How can a binder grip a sheet whose exposed face mixes broad aromatic rings with small aliphatic side chains, and whose borders carry charges and free backbone groups? Covering nonpolar surface releases water, but any polar group buried along the way needs a new partner. This is the problem posed here to a nanobody by a PaaI family thioesterase from Actinomycetes. The structures and the direction of every change in binding come from computation, with no measurement to confirm them.

Target sequence: MFPAPLRERGLVVSAWTPDPALAGPDGTVGRENVWAAMDCPGGWVGFTLTGMRQGSVTAALTTTVLAPVEAGAPHISYAWPLAVEGRKHTVGVALATSSGELCAVAEALWIEPREPSPHPLP

Starting nanobody: QVQLQESGGGLVQAGGSLRLSCAASGNTYSRPYMGWYRQAPGKEREFVAAILGEDITSYADSVKGRFTISRDNAKNTVYLQMNSLKPEDTAVYYCASGLNRYWGQGTQVTVSS

The two are predicted to dock like this:
Amino acid sequence: MFPAPLRERGLVVSAWTPDPALAGPDGTVGRENVWAAMDCPGGWVGFTLTGMRQGSVTAALTTTVLAPVEAGAPHISYAWPLAVEGRKHTVGVALATSSGELCAVAEALWIEPREPSPHPLP
Amino acid sequence: QVQLQESGGGLVQAGGSLRLSCAASGNTYSRPYMGWYRQAPGKEREFVAAILGEDITSYADSVKGRFTISRDNAKNTVYLQMNSLKPEDTAVYYCASGLNRYWGQGTQVTVSS
Repeated sequence: MFPAPLRERGLVVSAWTPDPALAGPDGTVGRENVWAAMDCPGGWVGFTLTGMRQGSVTAALTTTVLAPVEAGAPHISYAWPLAVEGRKHTVGVALATSSGELCAVAEALWIEPREPSPHPLP
Repeated sequence: QVQLQESGGGLVQAGGSLRLSCAASGNTYSRPYMGWYRQAPGKEREFVAAILGEDITSYADSVKGRFTISRDNAKNTVYLQMNSLKPEDTAVYYCASGLNRYWGQGTQVTVSS
């Protein structure tokens, strides 16, 4: 049974099944591809929950792997706000199997541009 | 600011059980993730268990099958049920939130042989 987002908790949820071609020799996804998958959910938190402006970029992503990420197996990513300090938006990101085992957690720092975006999001 | 308060620690004989509680209050930003850590004398603080949302969990290998993390959203409380306790489980147990931004004061668990 898939976990559902809990609105009172402010979680952003997305599905991810790593391409089997990402498998290393042991069938698991390499660290670089885990990091890449965990980058986008933090942006969604900023844009939808903490008022982060268009044009913000990831400045840092600190990831802890807790369990292997199996290529070809369904996963769910989760993201939530941790702090907003001026132009800095800090978010938590997690990756879990669809059966509910937590595989990785990360803290991501996103930074707004100094100048407003000239083209607001649709 | 999140404030965390642990309770439920104590002295117990090996093979026994304890249930720790972590009550959270304050800023709700950091509460989707809650974790338990422990620190024995002379050792570094180590991960024990974590919960994300209601039922996404992880456990250290040394406690799998013996410890269960859960939460009660109505009470803003996370629990650690510790069964089949061993002397090596003796430690101060801390809860944490905000991916380790906020910590409780800790509760002592002592398991006698």

Residues are numbered sequentially along each chain, not by an antibody scheme. At the outset, the binder's CDR1 lies around target Trp80, while CDR2 covers target Tyr78 and Leu102, with binder Thr57 forming backbone hydrogen bonds to target Gly100 and Leu102. CDR3 reaches target Val105 and Glu107. Each round makes replacements in the working design, the best so far, and is compared with it.

Round 1. What does Leu99→Phe/Arg101→Tyr do in CDR3?

Prediction: Binding is reduced. Phe99 leaves target Trp80 and Glu107 for Thr62 and Thr64. Tyr101 lies against target Leu82, Ala83 and Thr90, but cannot keep arginine's salt bridge to Glu107. A new hydrogen bond from binder Tyr102 to the target's Leu82 backbone apparently does not compensate.

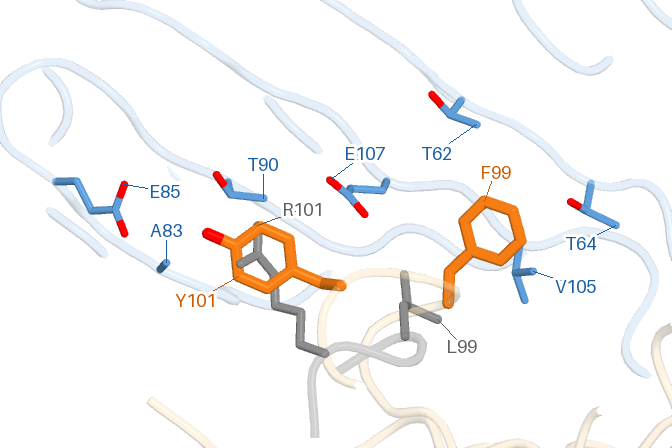
Leu99→Phe/Arg101→Tyr near target Thr62, Thr64 and Glu107, with old side chains gray, new ones orange and target residues blue. Throughout, dashed lines are the polar contacts of just the one model drawn; the text counts only contacts that most of the models share.

Round 2. How does CDR2 respond to Leu52→Glu/Ile56→Leu?

Prediction: The variant is predicted to bind worse and cannot be placed reliably. Leu52 sat among target Tyr78, Trp80 and Leu102, where a carboxylate would probably lose water without finding a countercharge.

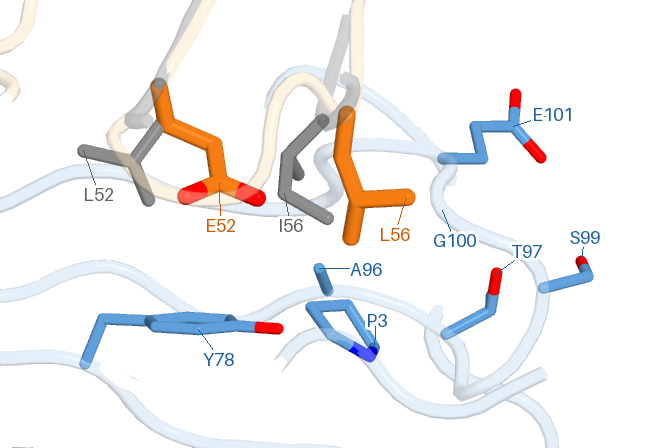
Leu52→Glu/Ile56→Leu, laid onto the earlier design's pose, near target Tyr78 and Gly100.

Round 3. What follows from Ile56→Val/Arg101→Lys?

Prediction: Binding is essentially unchanged. Valine still touches target Tyr78, Gly100 and Leu102, and lysine keeps the salt bridge to target Glu107. Both preserve the original chemistry, and the starting nanobody remains the working design.

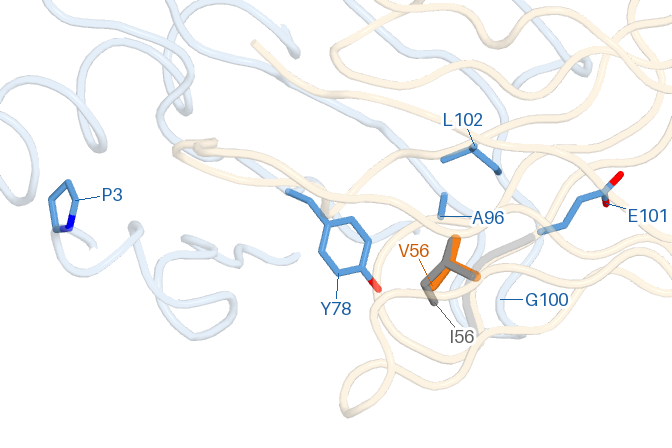
Ile56→Val beside target Tyr78, Gly100 and Leu102.

Round 4. What is the effect of Pro32→Ile/Ile56→Pro?

Prediction: The effect is positive, and both replacements enter the working design. Ile32 keeps target Trp80 but gives up Leu11. Pro56 adds target Ala96 to isoleucine's contacts, and binder Leu52 now reaches target Ala94. A closer nonpolar fit is plausible, though neither replacement can be credited alone.

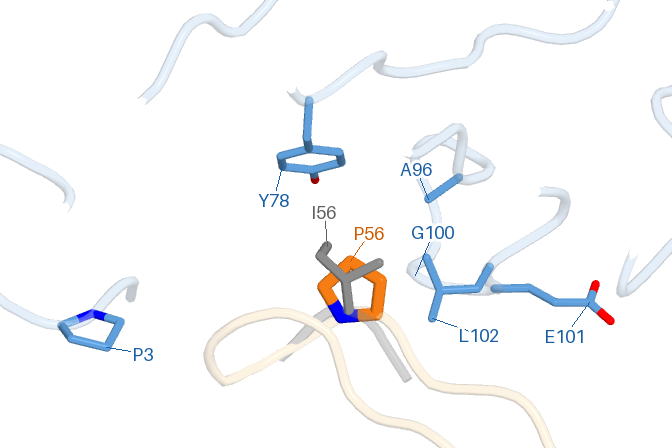
Ile56→Pro beside target Tyr78, Ala96 and Leu102.

Round 5. How does Tyr33→Met/Pro56→His fare?

Prediction: The pair is damaging. Met33 keeps target Trp80 and Val105 and adds Leu102, while His56 hydrogen-bonds to target Tyr78 and the Gly100 backbone. However, the contacts with target Ala94 and Ala96 disappear. The new bonds may only replace ones previously made with water.

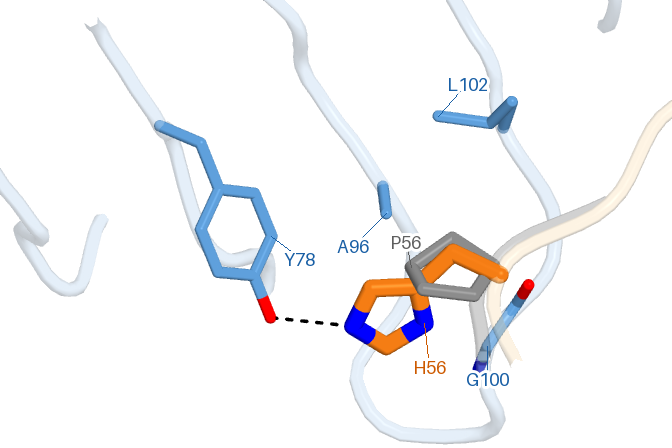
Pro56→His among target Tyr78, Ala96 and Gly100.

Round 6. What happens with Ile32→Thr/Pro56→Gln?

Prediction: Binding is greatly reduced. Thr32 still meets target Trp80, and Gln56 hydrogen-bonds to Tyr78, but target Ala94 and Ala96 are again released. A hydroxyl against the tryptophan may be costly, although the contacts do not account for so large a drop.

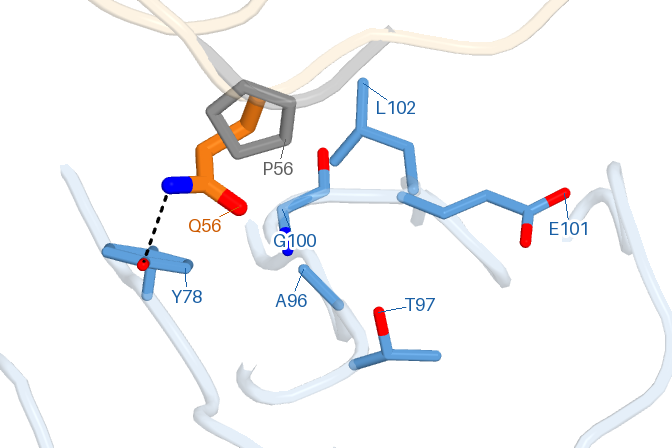
Pro56→Gln near target Tyr78, Ala96 and Leu102.

Round 7. What comes of Tyr33→Asn/Leu52→Ile?

Prediction: The effect is negative. Ile52 retains leucine's partners, whereas Asn33 holds target Trp80 but loses Val105. Binder Ile32 gains target Gly10, and binder Ser58 loses target Leu66. A short amide probably covers this nonpolar patch poorly.

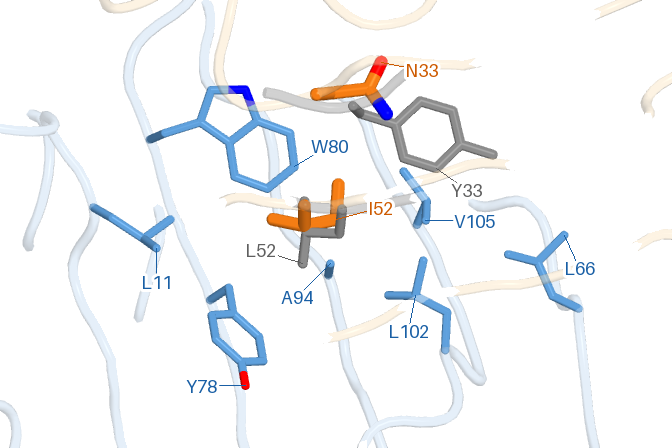
Tyr33→Asn/Leu52→Ile around target Tyr78, Trp80 and Val105.

Round 8. How does the interface take Ile32→His/Ser58→Met?

Prediction: The variant binds far worse, with no dependable binding geometry. Ile32 had rested on target Trp80 and Ser58 on target Leu66. The polar ring may suit the tryptophan less well, but the cause is unresolved.

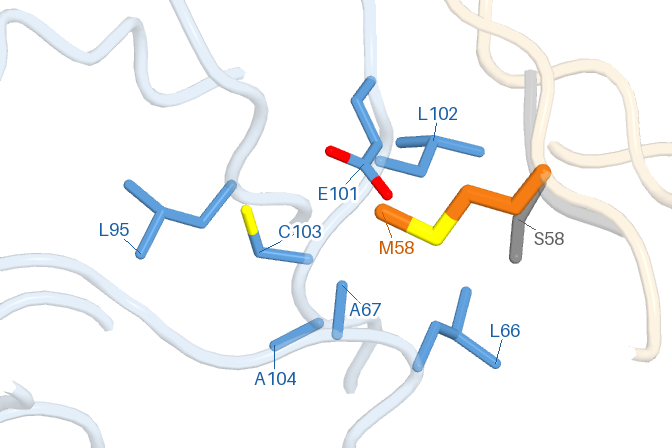
Ser58→Met, superimposed on the earlier design's pose, near target Leu66 and Leu102.

Round 9. What does Leu52→Ile/Ser58→Asn bring?

Prediction: The pair is severely damaging. Ile52 keeps only target Trp80, and Asn58 touches target Leu102 instead of Leu66. Binder Pro56 also loses target Gly100, and binder Leu99 loses target Leu82. Since Ile52 kept its partners in round 7, the loosening seems to depend on the combination.

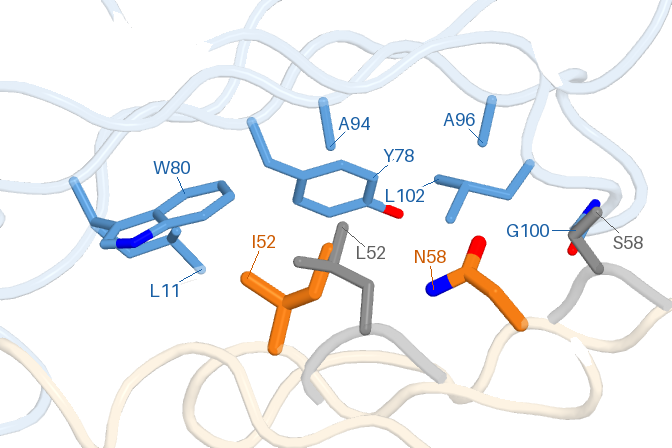
Leu52→Ile/Ser58→Asn near target Tyr78, Trp80 and Leu102.

Round 10. What is expected of Tyr33→Arg/Gly53→Asn?

Prediction: Binding is sharply reduced, and the modelled complex is unreliable. Gly53 had no stable contact to lose, while Tyr33 covered target Trp80 and Val105. An unpaired charge on that surface is a plausible cause.

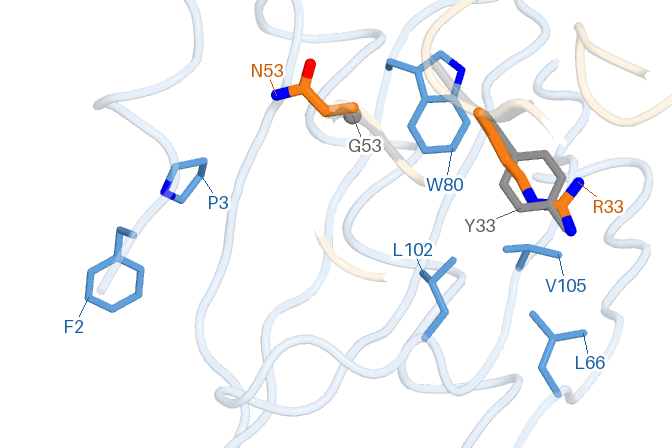
Tyr33→Arg/Gly53→Asn with target Trp80, Leu102 and Val105.

Round 11. Where does Leu52→Ile/Leu99→Tyr lead?

Prediction: The effect is strongly negative, and the nanobody sits differently. Ile52 keeps its partners. Tyr99 hydrogen-bonds to target Thr64 and retains Val105, but abandons Trp80, Leu82 and Glu107. As with phenylalanine in round 1, the ring seems not to fit where leucine does.

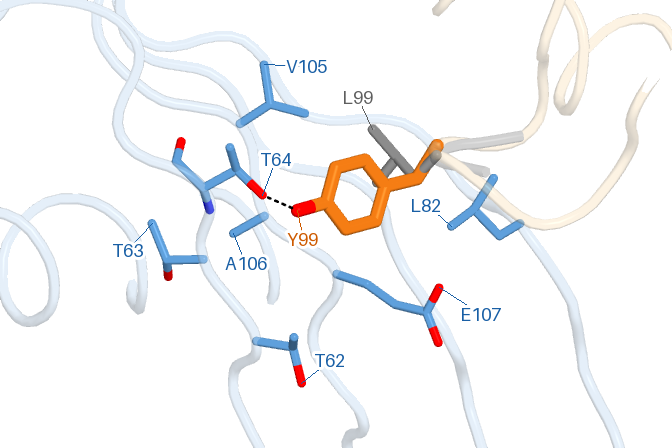
Leu99→Tyr near target Thr64, Leu82 and Val105.

Round 12. What results from Ile32→Val/Leu52→Thr?

Prediction: The variant binds worse. Val32 touches target Leu11 as well as Trp80. Thr52 hydrogen-bonds to target Tyr78 but loses Trp80 and Ala94, and binder Pro56 loses target Gly100. Threonine is probably too short and polar to fill leucine's place.

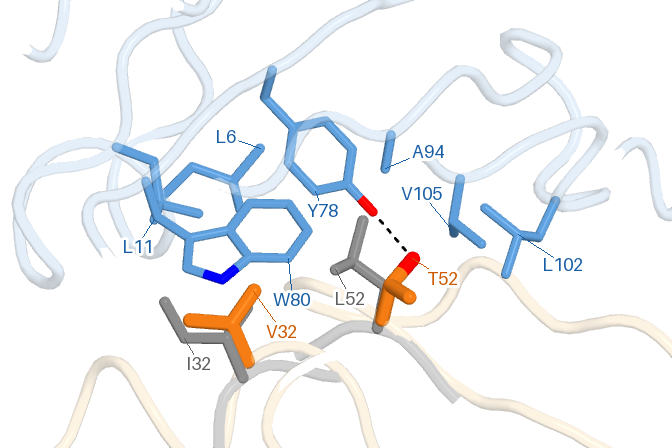
Ile32→Val/Leu52→Thr around target Leu11, Tyr78 and Trp80.

Round 13. How does Tyr29→Phe/Leu52→Phe compare?

Prediction: Binding is reduced. Phe29 extends from target Pro81 to Leu6, Arg9 and Trp80, forming a backbone hydrogen bond with the last. Phe52 adds target Phe2, and binder Ser58 bonds to the target's Leu66 backbone. Yet binder Tyr33 loses target Trp80, and binder Pro56 loses target Tyr78 and Gly100. The bulkier residue at 52 may push its neighbours away.

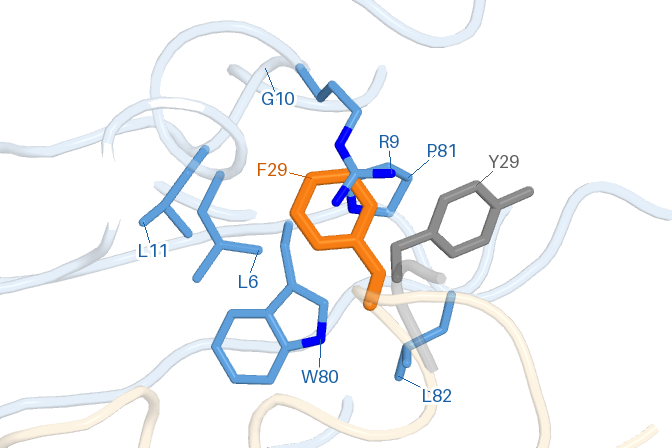
Tyr29→Phe among target Leu6, Arg9, Trp80 and Pro81.

Round 14. What is the consequence of Leu99→Ile/Arg101→Leu?

Prediction: The pair is very damaging, leaving the nanobody's placement uncertain. Leu101 cannot form the salt bridge to target Glu107, and isoleucine branches closer to the backbone than the leucine that spanned target Trp80 and Val105. Either could contribute.

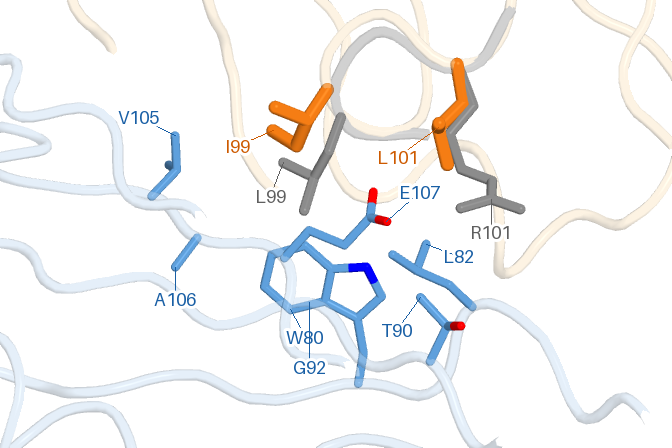
Leu99→Ile/Arg101→Leu, overlaid on the earlier design's pose, near target Trp80, Val105 and Glu107.

Round 15. What about Tyr29→Ser/Asp55→Glu?

Prediction: The pair is tolerated, without being adopted. Ser29 stays against target Pro81 and hydrogen-bonds to its backbone. Glu55, like aspartate, only grazes the target. Although binder Leu52 loses target Ala94, these peripheral positions appear permissive.

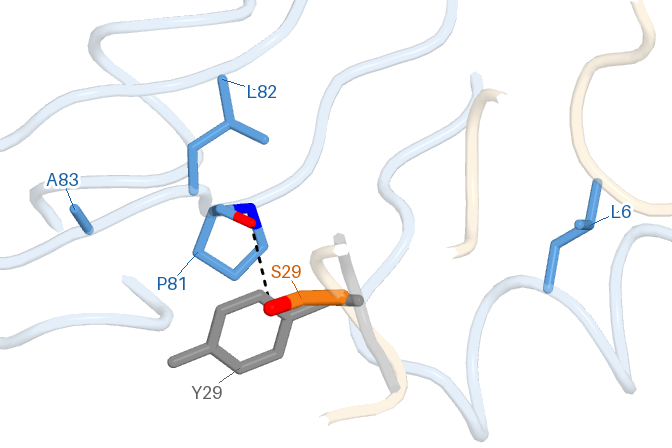
Tyr29→Ser beside target Pro81 and Leu82.

Round 16. What does Pro56→Arg/Ser58→Arg do?

Prediction: Binding is about unchanged, so the round 4 design stays. Arg56 gives up target Ala96, but hydrogen-bonds to Tyr78 and forms a salt bridge with Glu8. Arg58 extends from target Leu66 to Ala67 and Leu102. Long side chains may cover nonpolar surface while carrying their charges clear of it.

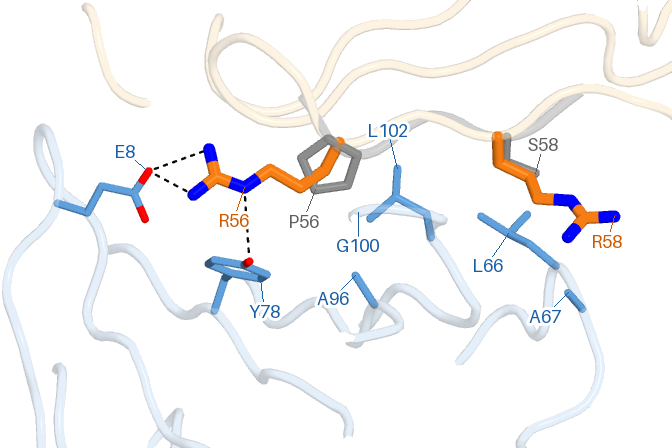
Pro56→Arg/Ser58→Arg with target Glu8, Leu66, Tyr78 and Leu102.

Round 17. How does Ser30→Leu/Pro56→Ile perform?

Prediction: Binding is improved, and this becomes the working design. Leu30 rests firmly on target Leu82, which serine only brushed. Binder Tyr29 gains hydrogen bonds to the backbone of target Gly10 and Trp80. Position 56 returns to its starting residue and gives up target Ala96, so the gain plausibly lies in CDR1, though it is not isolated.

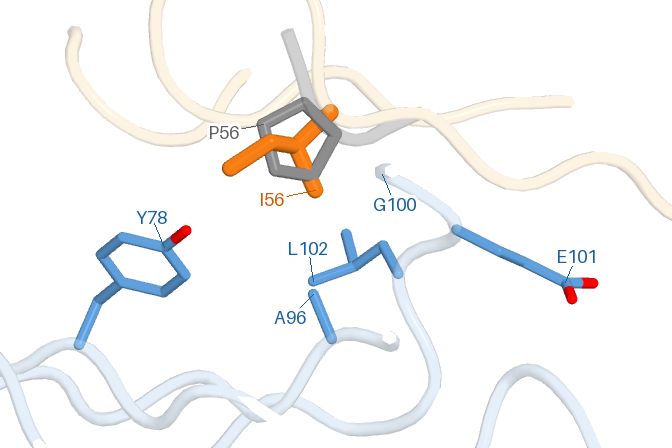
Pro56→Ile beside target Tyr78, Ala96 and Leu102.

Round 18. What changes with Gly53→Leu/Asn100→Glu?

Prediction: The pair is advantageous and is carried forward. Leu53 reaches target Leu6, Arg7, Leu11 and Tyr78, where glycine made no lasting contact. Binder Ile32 gains target Leu11, binder Glu54 bonds to the target's Leu6 backbone, and binder Asp55 pairs with target Arg7. Binder position 100 stays out of steady contact, which suggests, without proving, that Leu53 helps by engaging the N-terminal loop.

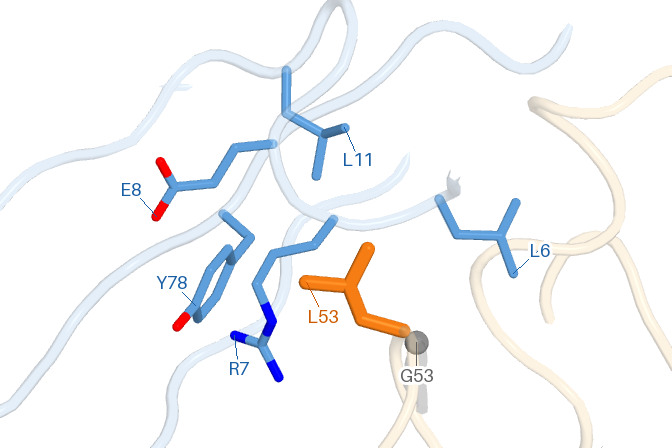
Gly53→Leu among target Leu6, Arg7, Leu11 and Tyr78.

Round 19. What is the outcome of Tyr33→Leu/Asp55→Ser?

Prediction: Binding is roughly unchanged, and the pair is not kept. Leu33 covers target Trp80 and Val105 but not Leu102. Ser55 loses the salt bridge to target Arg7, while binder Glu54 forms one with target Arg9, perhaps compensating. Binder Leu53 also loses target Arg7, and binder Glu54 and Ser58 lose their hydrogen bonds to the target backbone, at little apparent cost.

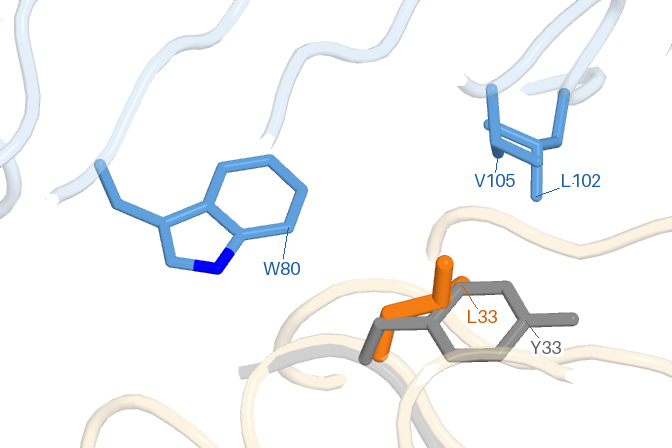
Tyr33→Leu against target Trp80, Leu102 and Val105.

The best design overall is that of round 18, which carries Ser30→Leu/Pro32→Ile/Gly53→Leu/Asn100→Glu. It is predicted to bind far better than the start, with a confidently modelled interface.

Final nanobody: QVQLQESGGGLVQAGGSLRLSCAASGNTYLRIYMGWYRQAPGKEREFVAAILLEDITSYADSVKGRFTISRDNAKNTVYLQMNSLKPEDTAVYYCASGLERYWGQGTQVTVSS

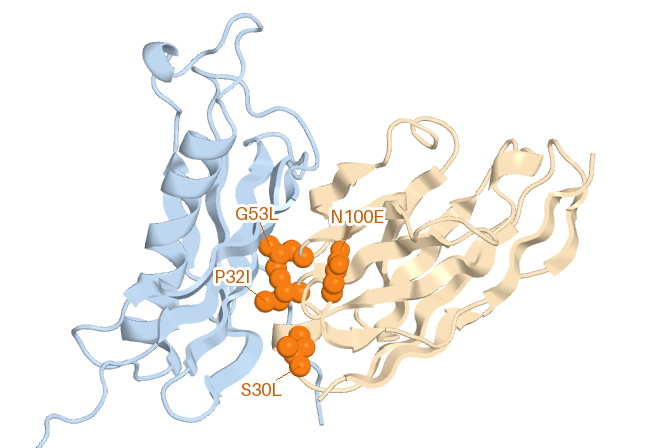
The whole final complex, with the target pale blue, the binder pale orange and side chains that differ from the start as orange spheres.

Because replacements came in pairs, single-position preferences remain inferences. The predictions favor nonpolar cover over target Tyr78, Trp80, Leu102 and Val105, supplied by binder Ile32, Tyr or Leu at 33, Leu52 and Leu99. Every variant that altered 52 or 99 was predicted to bind worse. Leucines at binder 30 and 53 extend this cover to target Leu82 and the N-terminal loop. Binder 56 accepts Ile, Val or Pro, and Arg alongside Arg58, whereas 29 and 55 are more permissive.

Around this core, the predictions favor keeping binder Thr57's backbone pairing and a positive side chain, Arg or Lys, at binder 101 facing target Glu107. They disfavor charged or short polar residues at binder 32, 33 and 52, aromatic rings at 52 and 99, and hydrogen bonds gained at the expense of a close nonpolar fit.